# Comparing nanobody variants against a Sporosarcina sterol-binding protein

The target was a sterol-binding protein from Sporosarcina: MVIEYEKGLQQTWLEIERKLNDDSAPIQGLNVSYGFNLSGEESGNYVLVFADNQASVTAKETDEADCTLTMKVEDFYKLLAGKLNTTTAFMMGKLKVKGSLGLALKLENILTQYRF

The starting nanobody, numbered sequentially and not by an antibody scheme: EVQLVESGGGVVQPGRSLRLSCAASGFTDNDFIDHWVRQAPGKGLEWIGNINSYGNTEYNPSLKSLVTISRDDSTNTLYLQMNSLRAEDTAIYYCARVVIHDDSSGLYIDVHIYWGKGTLVTVSS

The predicted pose of the binder on its target:
Amino acid sequence: MVIEYEKGLQQTWLEIERKLNDDSAPIQGLNVSYGFNLSGEESGNYVLVFADNQASVTAKETDEADCTLTMKVEDFYKLLAGKLNTTTAFMMGKLKVKGSLGLALKLENILTQYRF
Amino acid sequence: EVQLVESGGGVVQPGRSLRLSCAASGFTDNDFIDHWVRQAPGKGLEWIGNINSYGNTEYNPSLKSLVTISRDDSTNTLYLQMNSLRAEDTAIYYCARVVIHDDSSGLYIDVHIYWGKGTLVTVSS
């Protein structure tokens, strides 16, 4: 039985990067970096950068990102599916945010414009 | 100074209904979302639902048939109506207000979360 995703976390990030660059309208004019500290069955640290109307993803430490989201991978997949409200997840302790919660909300607004 | 104060908690018999209140004072923003959250003894927080500044509601699916959230804008008071109470509804009930500031340029979103101190509801057989 397949629970959430059949593909791995690295492949998921490649798809995210590709789709953001295929249609960059929602990221126009942004200059911001997002860290992701993801835990669970799959784990990893990733930095997503919006700059020059493009998106890039690098697997690296998140210390220098403008906004860092710490969450379980299963909740990350819910975020990508438009099934996680970041403000509610933060209030409930399922999501930790370093930086502004406003930046996290901005990210949710961007990601929900895509199908991953 | 902004403040949220819950009231209406207490001991209630199973099967009864109870309405909790949350009085908001000192807030000047027009763009906000009010939430009800509860914490049962020894458990984590459970989200009940919310109501935005336009009056639109969203509920935890597991509680949707048992609760109603409303707000009286003239008194700035948030309400939680709970029906058919059971022992498992024993919890501390919190209200929270999420205030959203959007810069006129549209490039910055500033989000603040304010919490009440909670009100205890005990459903006693």

Every structure and binding effect described here was predicted by computer, and none was measured.

## Round 1: I113L

Once I113L was introduced, the nanobody was predicted to bind far more loosely than its parent, the starting design. I113 in the binder's CDR3 had rested against target F90, M91 and L101, whereas the leucine variant could not be placed reliably on the target. Both side chains are hydrophobic and similar in size, so the position of the branch probably mattered.

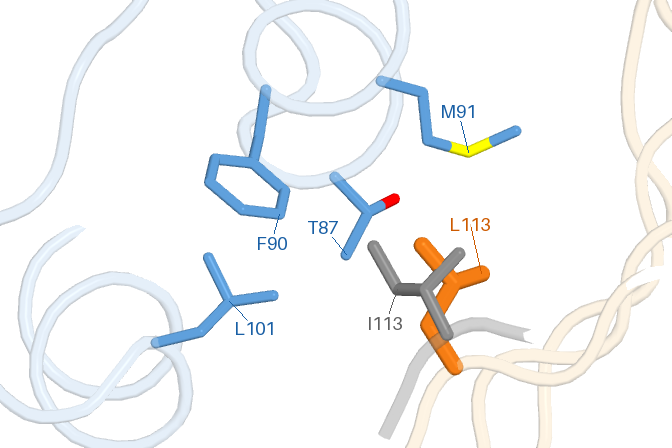
I113L, with the old side chain in gray, the new one in orange, and target T87, F90, M91 and L101 in blue. Throughout, dashed lines are the polar contacts of just the one model drawn; the text goes by what most predictions agree on, which may be fewer bonds.

## Round 2: A96L+G106A

When A96L+G106A was applied, predicted binding weakened. In the parent's CDR3, A96 had only grazed target M91, and G106 had only grazed target K106. The variant had no dependable binding geometry. Leucine may have been too bulky, or losing glycine may have restricted the loop, but the two effects could not be separated.

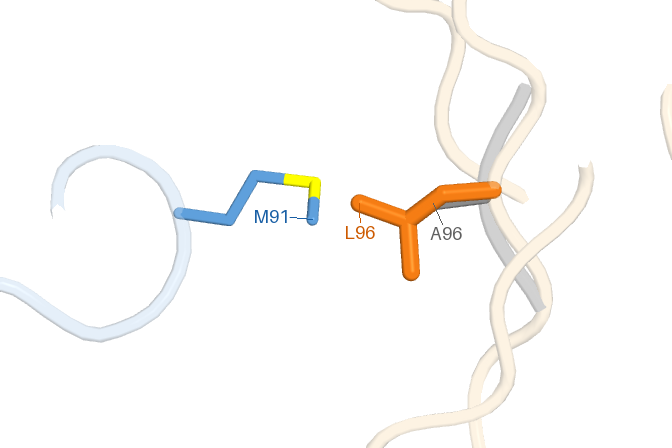
A96L beside target M91.

## Round 3: I113R

For I113R, the computed result was a large loss in binding relative to the parent. Isoleucine's packing against target F90, M91 and L101 gave way to an uncertain complex. A long, charged arginine probably suited this nonpolar patch poorly, since burying a charge without a partner is costly.

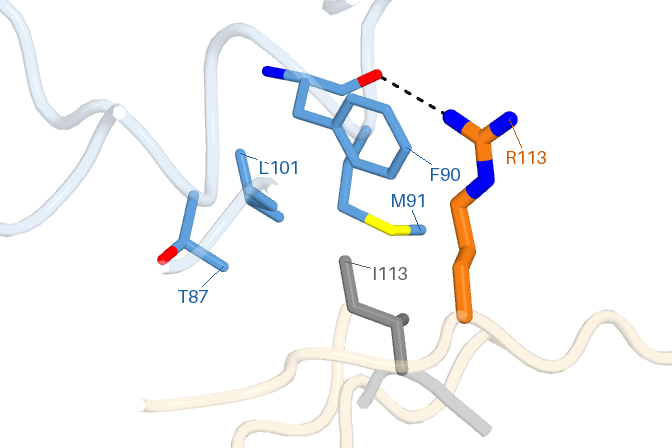
I113R near target T87, F90, M91 and L101.

## Round 4: D29Y+V98I

The binder was modified through D29Y+V98I, and its predicted affinity rose sharply, making this the new parent. CDR1 position 29 had no consistent target contact before or after. In CDR3, V98 had leaned on target T87, and I98 reached target M91 as well.

Elsewhere, binder W47 gained packing on target M91, binder N50 hydrogen bonded to target T88, and the backbone of binder L107 bonded to target K106. Binder V37 lost target M92, and binder I113 lost target M91. Isoleucine's extra carbon may have filled a gap and settled the interface, but a contribution from D29Y could not be excluded.

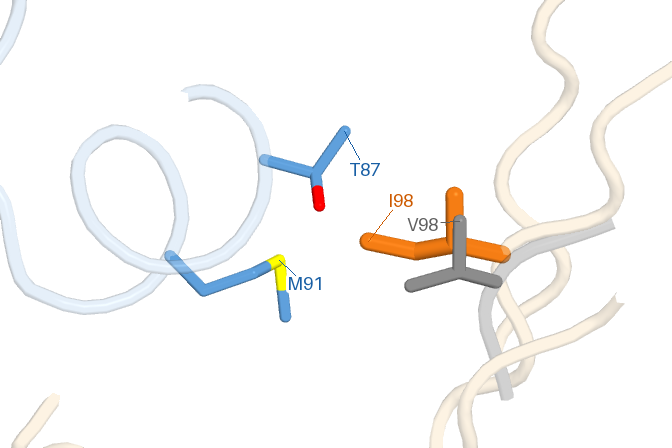
V98I beside target T87 and M91.

## Round 5: I98Q

I98Q was probably a much worse binder, according to the prediction. Where I98 had packed against target T87 and M91, glutamine yielded no trustworthy complex. Its amide likely fitted poorly in a spot that had held only hydrocarbon.

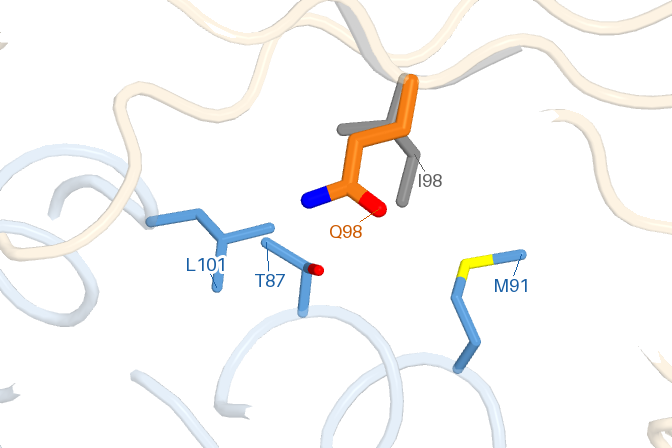
I98Q overlaid on the parent's pose, with target T87, M91 and L101.

## Round 6: V111T+I113L

When assessed, V111T+I113L fell far short of the parent in predicted binding. In CDR3, V111 had covered target L101 and G102, and I113 had covered target F90 and L101. The variant's placement was uncertain. Threonine brought a hydroxyl to a nonpolar contact, but I113L had already been damaging alone in round 1 and might have explained the loss.

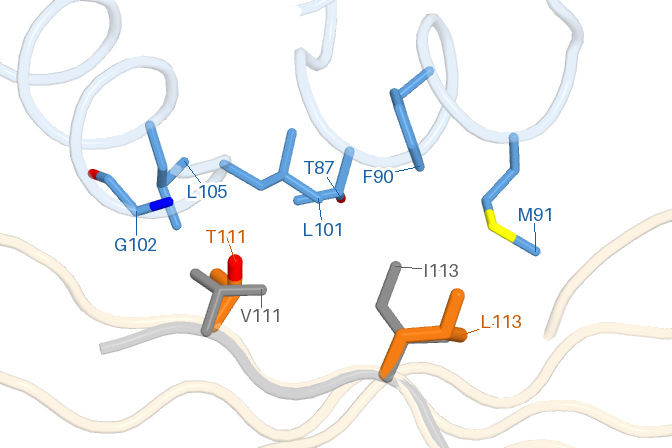
V111T+I113L overlaid on the parent's pose, near target F90, M91, L101 and G102.

## Round 7: H35Y

With H35Y in place, the nanobody was expected to bind much more loosely. H35 in CDR1 had packed against target M91. Tyrosine kept that contact, packed against target T88 and hydrogen bonded to it, including to its backbone.

Binder E58 and the backbone of binder G106 also gained hydrogen bonds, to target N85 and K106 respectively, and binder I113 regained target M91. In exchange, binder W47, N50 and I100 lost their respective contacts with target M91, T88 and L105. The larger ring may have displaced a better arrangement, although the contacts alone did not account for so large a drop.

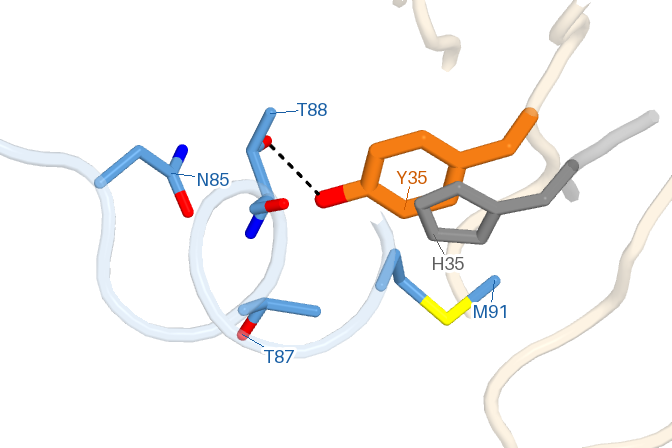
H35Y among target N85, T87, T88 and M91.

## Round 8: I113L

When I113L was applied alone to the D29Y+V98I parent, modelled binding weakened greatly. I113 had been touching target F90 and L101, and leucine again left no convincing pose. The same result in two backgrounds suggested a preference for isoleucine's shape.

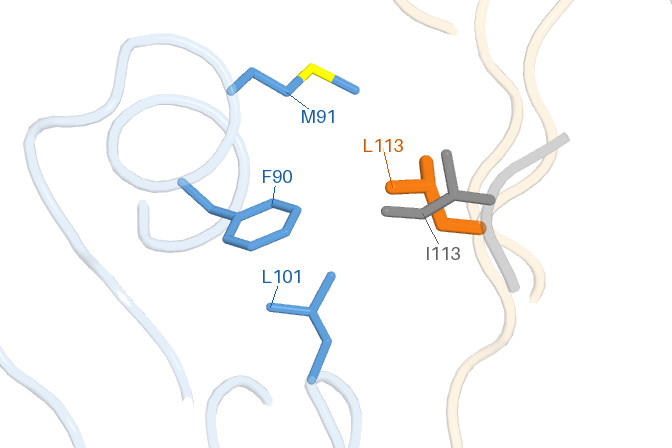
I113L next to target F90, M91 and L101.

## Round 9: D31N

For D31N, the computed result was a gain in binding over the parent, and the change was carried forward. Neither residue at this CDR1 position made lasting contact with the target, and the only shift was that binder I98 lost its packing on target T87. Removing a negative charge might have helped indirectly, but the contacts did not explain the gain.

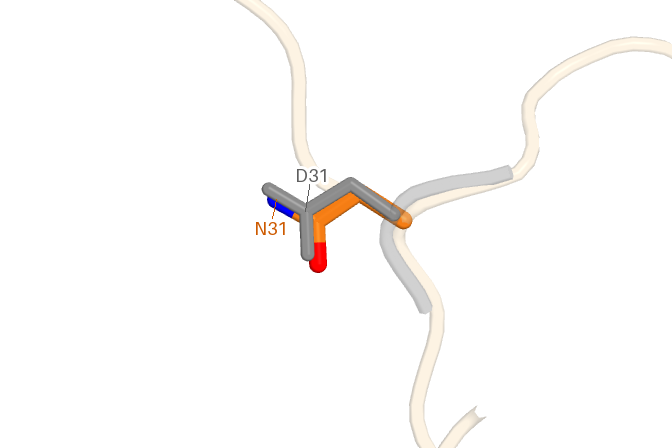
D31N, with no target residue close enough to draw.

## Round 10: Y108L+I113T

Changing the binder through Y108L+I113T made its predicted affinity fall steeply. Y108 in CDR3 had lain against target L30, V32 and L103 and hydrogen bonded to the backbone of target N31, while binder I113 met target F90 and L101. No reliable complex emerged afterwards. Leucine lacked tyrosine's ring and hydroxyl, and threonine was smaller and more polar than isoleucine, so either change could have been responsible.

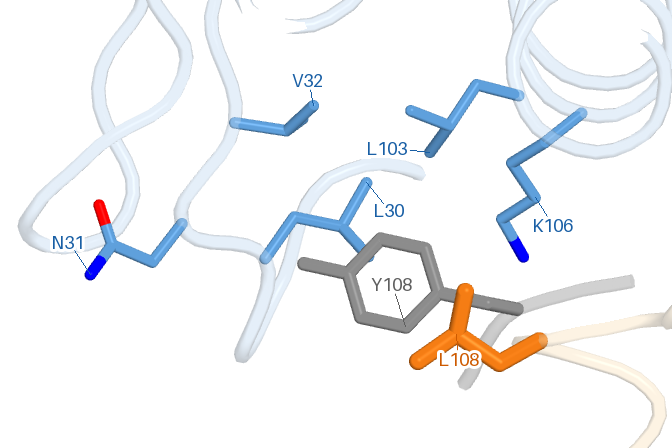
Y108L overlaid on the parent's pose, with target L30, N31, V32, L103 and K106.

## Round 11: H35Q+I98L

The prediction marked H35Q+I98L as probably a far poorer binder. Binder H35 and I98 had both pressed on target M91, and the variant could not be positioned with confidence. Replacing a flat ring with a flexible amide while moving isoleucine's branch may have spoiled the fit around that methionine, though neither change was tested alone.

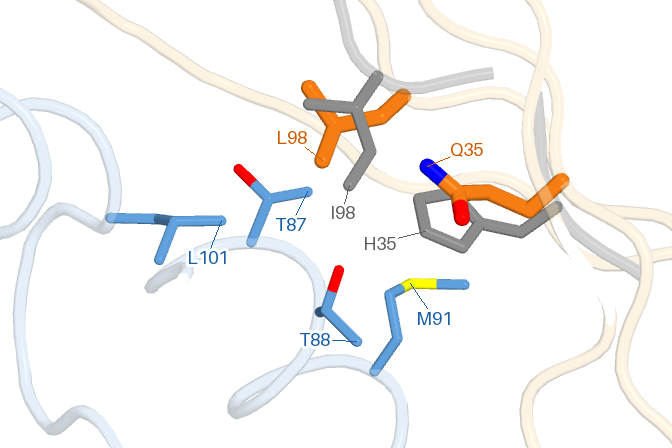
H35Q+I98L near target T87, T88, M91 and L101.

## Round 12: L107V

On assessment, L107V underperformed the parent in predicted binding by a wide margin. The backbone of L107 in CDR3 had hydrogen bonded to target K106, which V107 only brushed. Next door, binder Y108 lost its packing on target L30 and V32 and its bond to the backbone of target N31.

Binder I98 regained target T87, and the backbone of binder G106 bonded to target K106, but these did not compensate. Valine branches at the beta carbon, close to the backbone, and may have reshaped the loop enough to unseat the tyrosine.

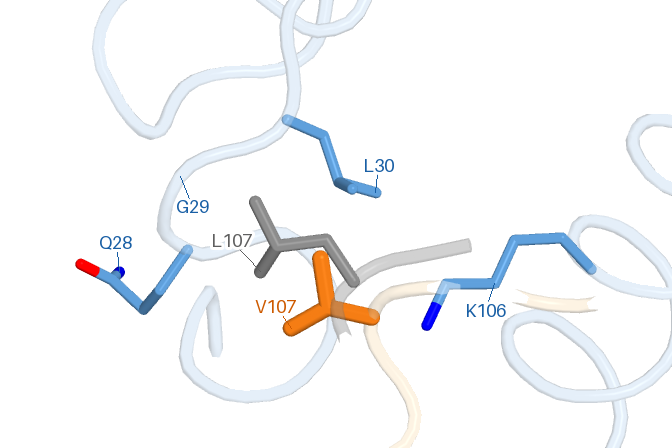
L107V beside target Q28, G29, L30 and K106.

## Round 13: E58H+V111I

Once E58H+V111I was made, the nanobody was predicted to hold the target far less tightly. E58 in CDR2 had scarcely reached target T88, whereas binder V111 had sat against target L101 and G102. The variant gave no well-defined pose. Packing against a glycine may have left little room for an extra carbon, but the loss of glutamate's charge could also have mattered.

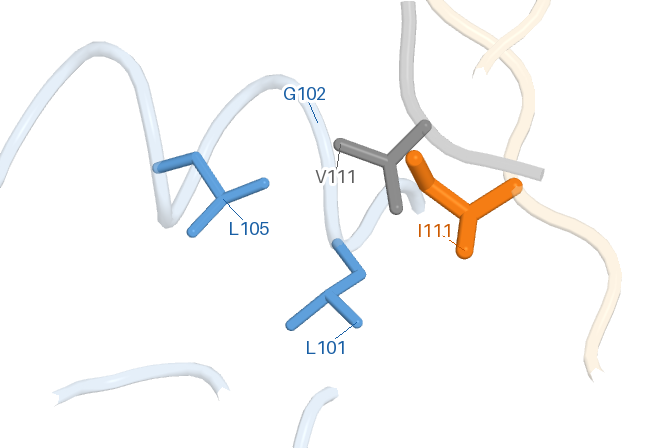
V111I beside target L101, G102 and L105.

## Round 14: L107I

Applying L107I weakened predicted binding severely. Leucine's backbone bond to target K106 was replaced by glancing contacts with target L30 and K106. As with valine, binder Y108 let go of target L30, N31 and V32 while binder I98 regained target T87. Because isoleucine matches leucine in size, beta branching looked like the shared problem.

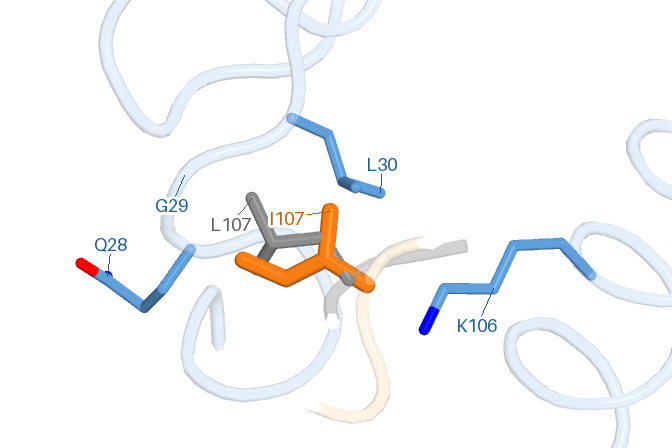
L107I beside target Q28, G29, L30 and K106.

## Round 15: Y108H+V111F

Binding was computed for Y108H+V111F, and the result was a heavy loss relative to the parent. Binder Y108 had engaged target L30, N31, V32 and L103, and binder V111 had met target L101 and G102. No credible arrangement was found for the variant. Histidine may have been too short and polar to replace tyrosine, phenylalanine too large to replace valine, or both.

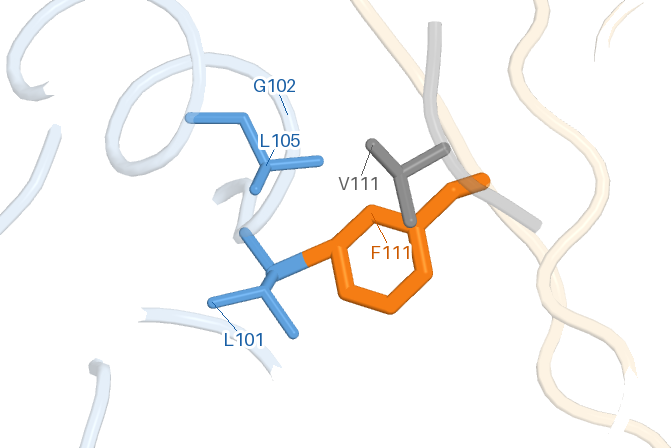
V111F near target L101, G102 and L105.

## Round 16: I98V+I100F

The binder was altered through I98V+I100F, and its modelled affinity dropped sharply. In the parent's CDR3, I98 had contacted target M91 and I100 had contacted target L105, but the variant's binding mode was unresolved. Valine had not packed on target M91 in the starting design and may have fallen short again. Phenylalanine could equally have crowded target L105.

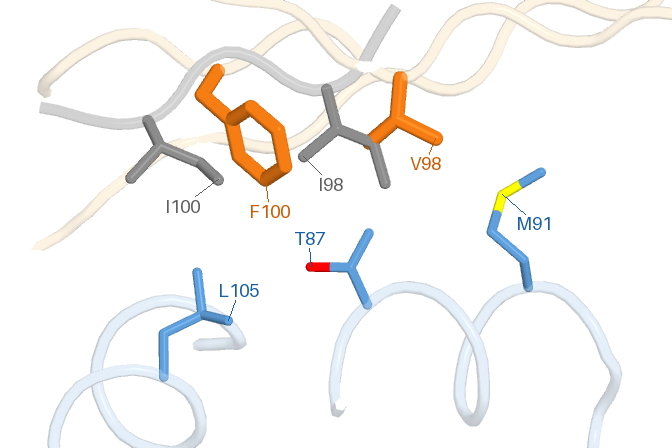
I98V+I100F with target T87, M91 and L105.

## Round 17: H101Y

H101Y came out of the prediction as probably a worse binder. Neither histidine nor tyrosine at this CDR3 position touched the target consistently. Binder L107 gained packing on target L30, while binder Y108 lost target V32, which suggested an indirect effect through loop shape.

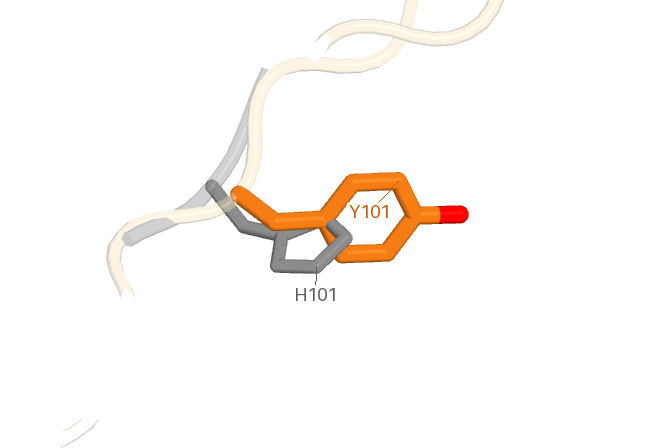
H101Y, with no target residue near enough to show.

## Round 18: S105T

When assessed, S105T outperformed the parent in predicted binding and was kept. This CDR3 position had no persistent target contact with either residue. Threonine's added methyl might have steadied the loop, but the contacts offered no explanation.

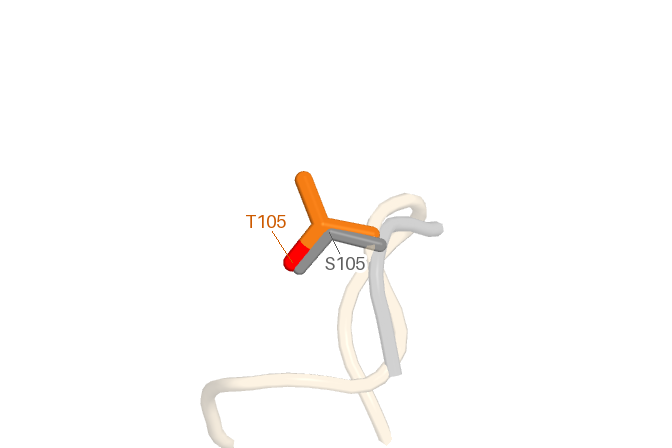
S105T, with no target residue close enough to appear.

## The best design and what the target favored

The best design carried D29Y+D31N+V98I+S105T, had a confidently modelled interface and was predicted to bind far better than the start.

Its sequence was: EVQLVESGGGVVQPGRSLRLSCAASGFTYNNFIDHWVRQAPGKGLEWIGNINSYGNTEYNPSLKSLVTISRDDSTNTLYLQMNSLRAEDTAIYYCARIVIHDDSTGLYIDVHIYWGKGTLVTVSS

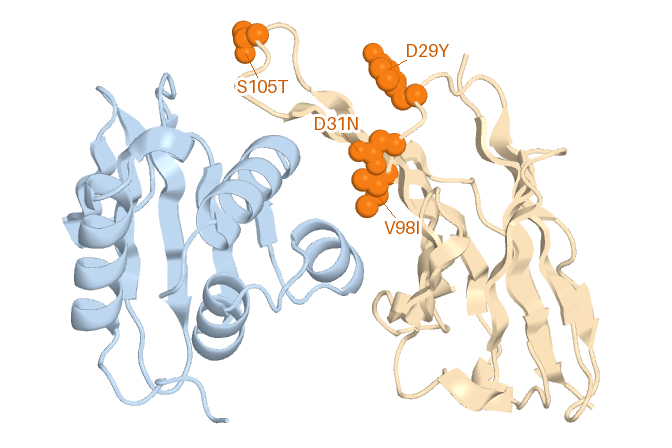
The whole final complex, with the target in pale blue, the binder in pale orange and the side chains of D29Y+D31N+V98I+S105T as orange spheres.

The predictions favored a closely fitted, mostly hydrophobic surface against the target's helices. Binder H35, I98 and the framework tryptophans W47 and W115 gathered around target M91, while binder N50 supplied a hydrogen bond to target T88. The aliphatic binder residues I100, I109, V111 and I113 covered target F90, L101, G102, L105 and K106.

Toward target L30, N31 and V32, the preferred arrangement had tyrosine at binder position 108, offering both packing and a hydrogen bond. Leucine at 107 appeared to support it while bonding through its backbone to target K106. Away from the contacts, binder N31 and T105 were each favored for unclear reasons, and Y29 was never tested separately from I98.

The predictions argued most clearly against leucine or arginine at binder position 113, glutamine at 98, tyrosine at 35 or 101, and beta-branched residues at 107. Replacements at 100, 108 and 111 also fared badly, but only in pairs, so that evidence was weaker. Overall, they favored preserving side-chain shape at the interface, since even swaps between leucine and isoleucine were costly and new hydrogen bonds did not guarantee a gain.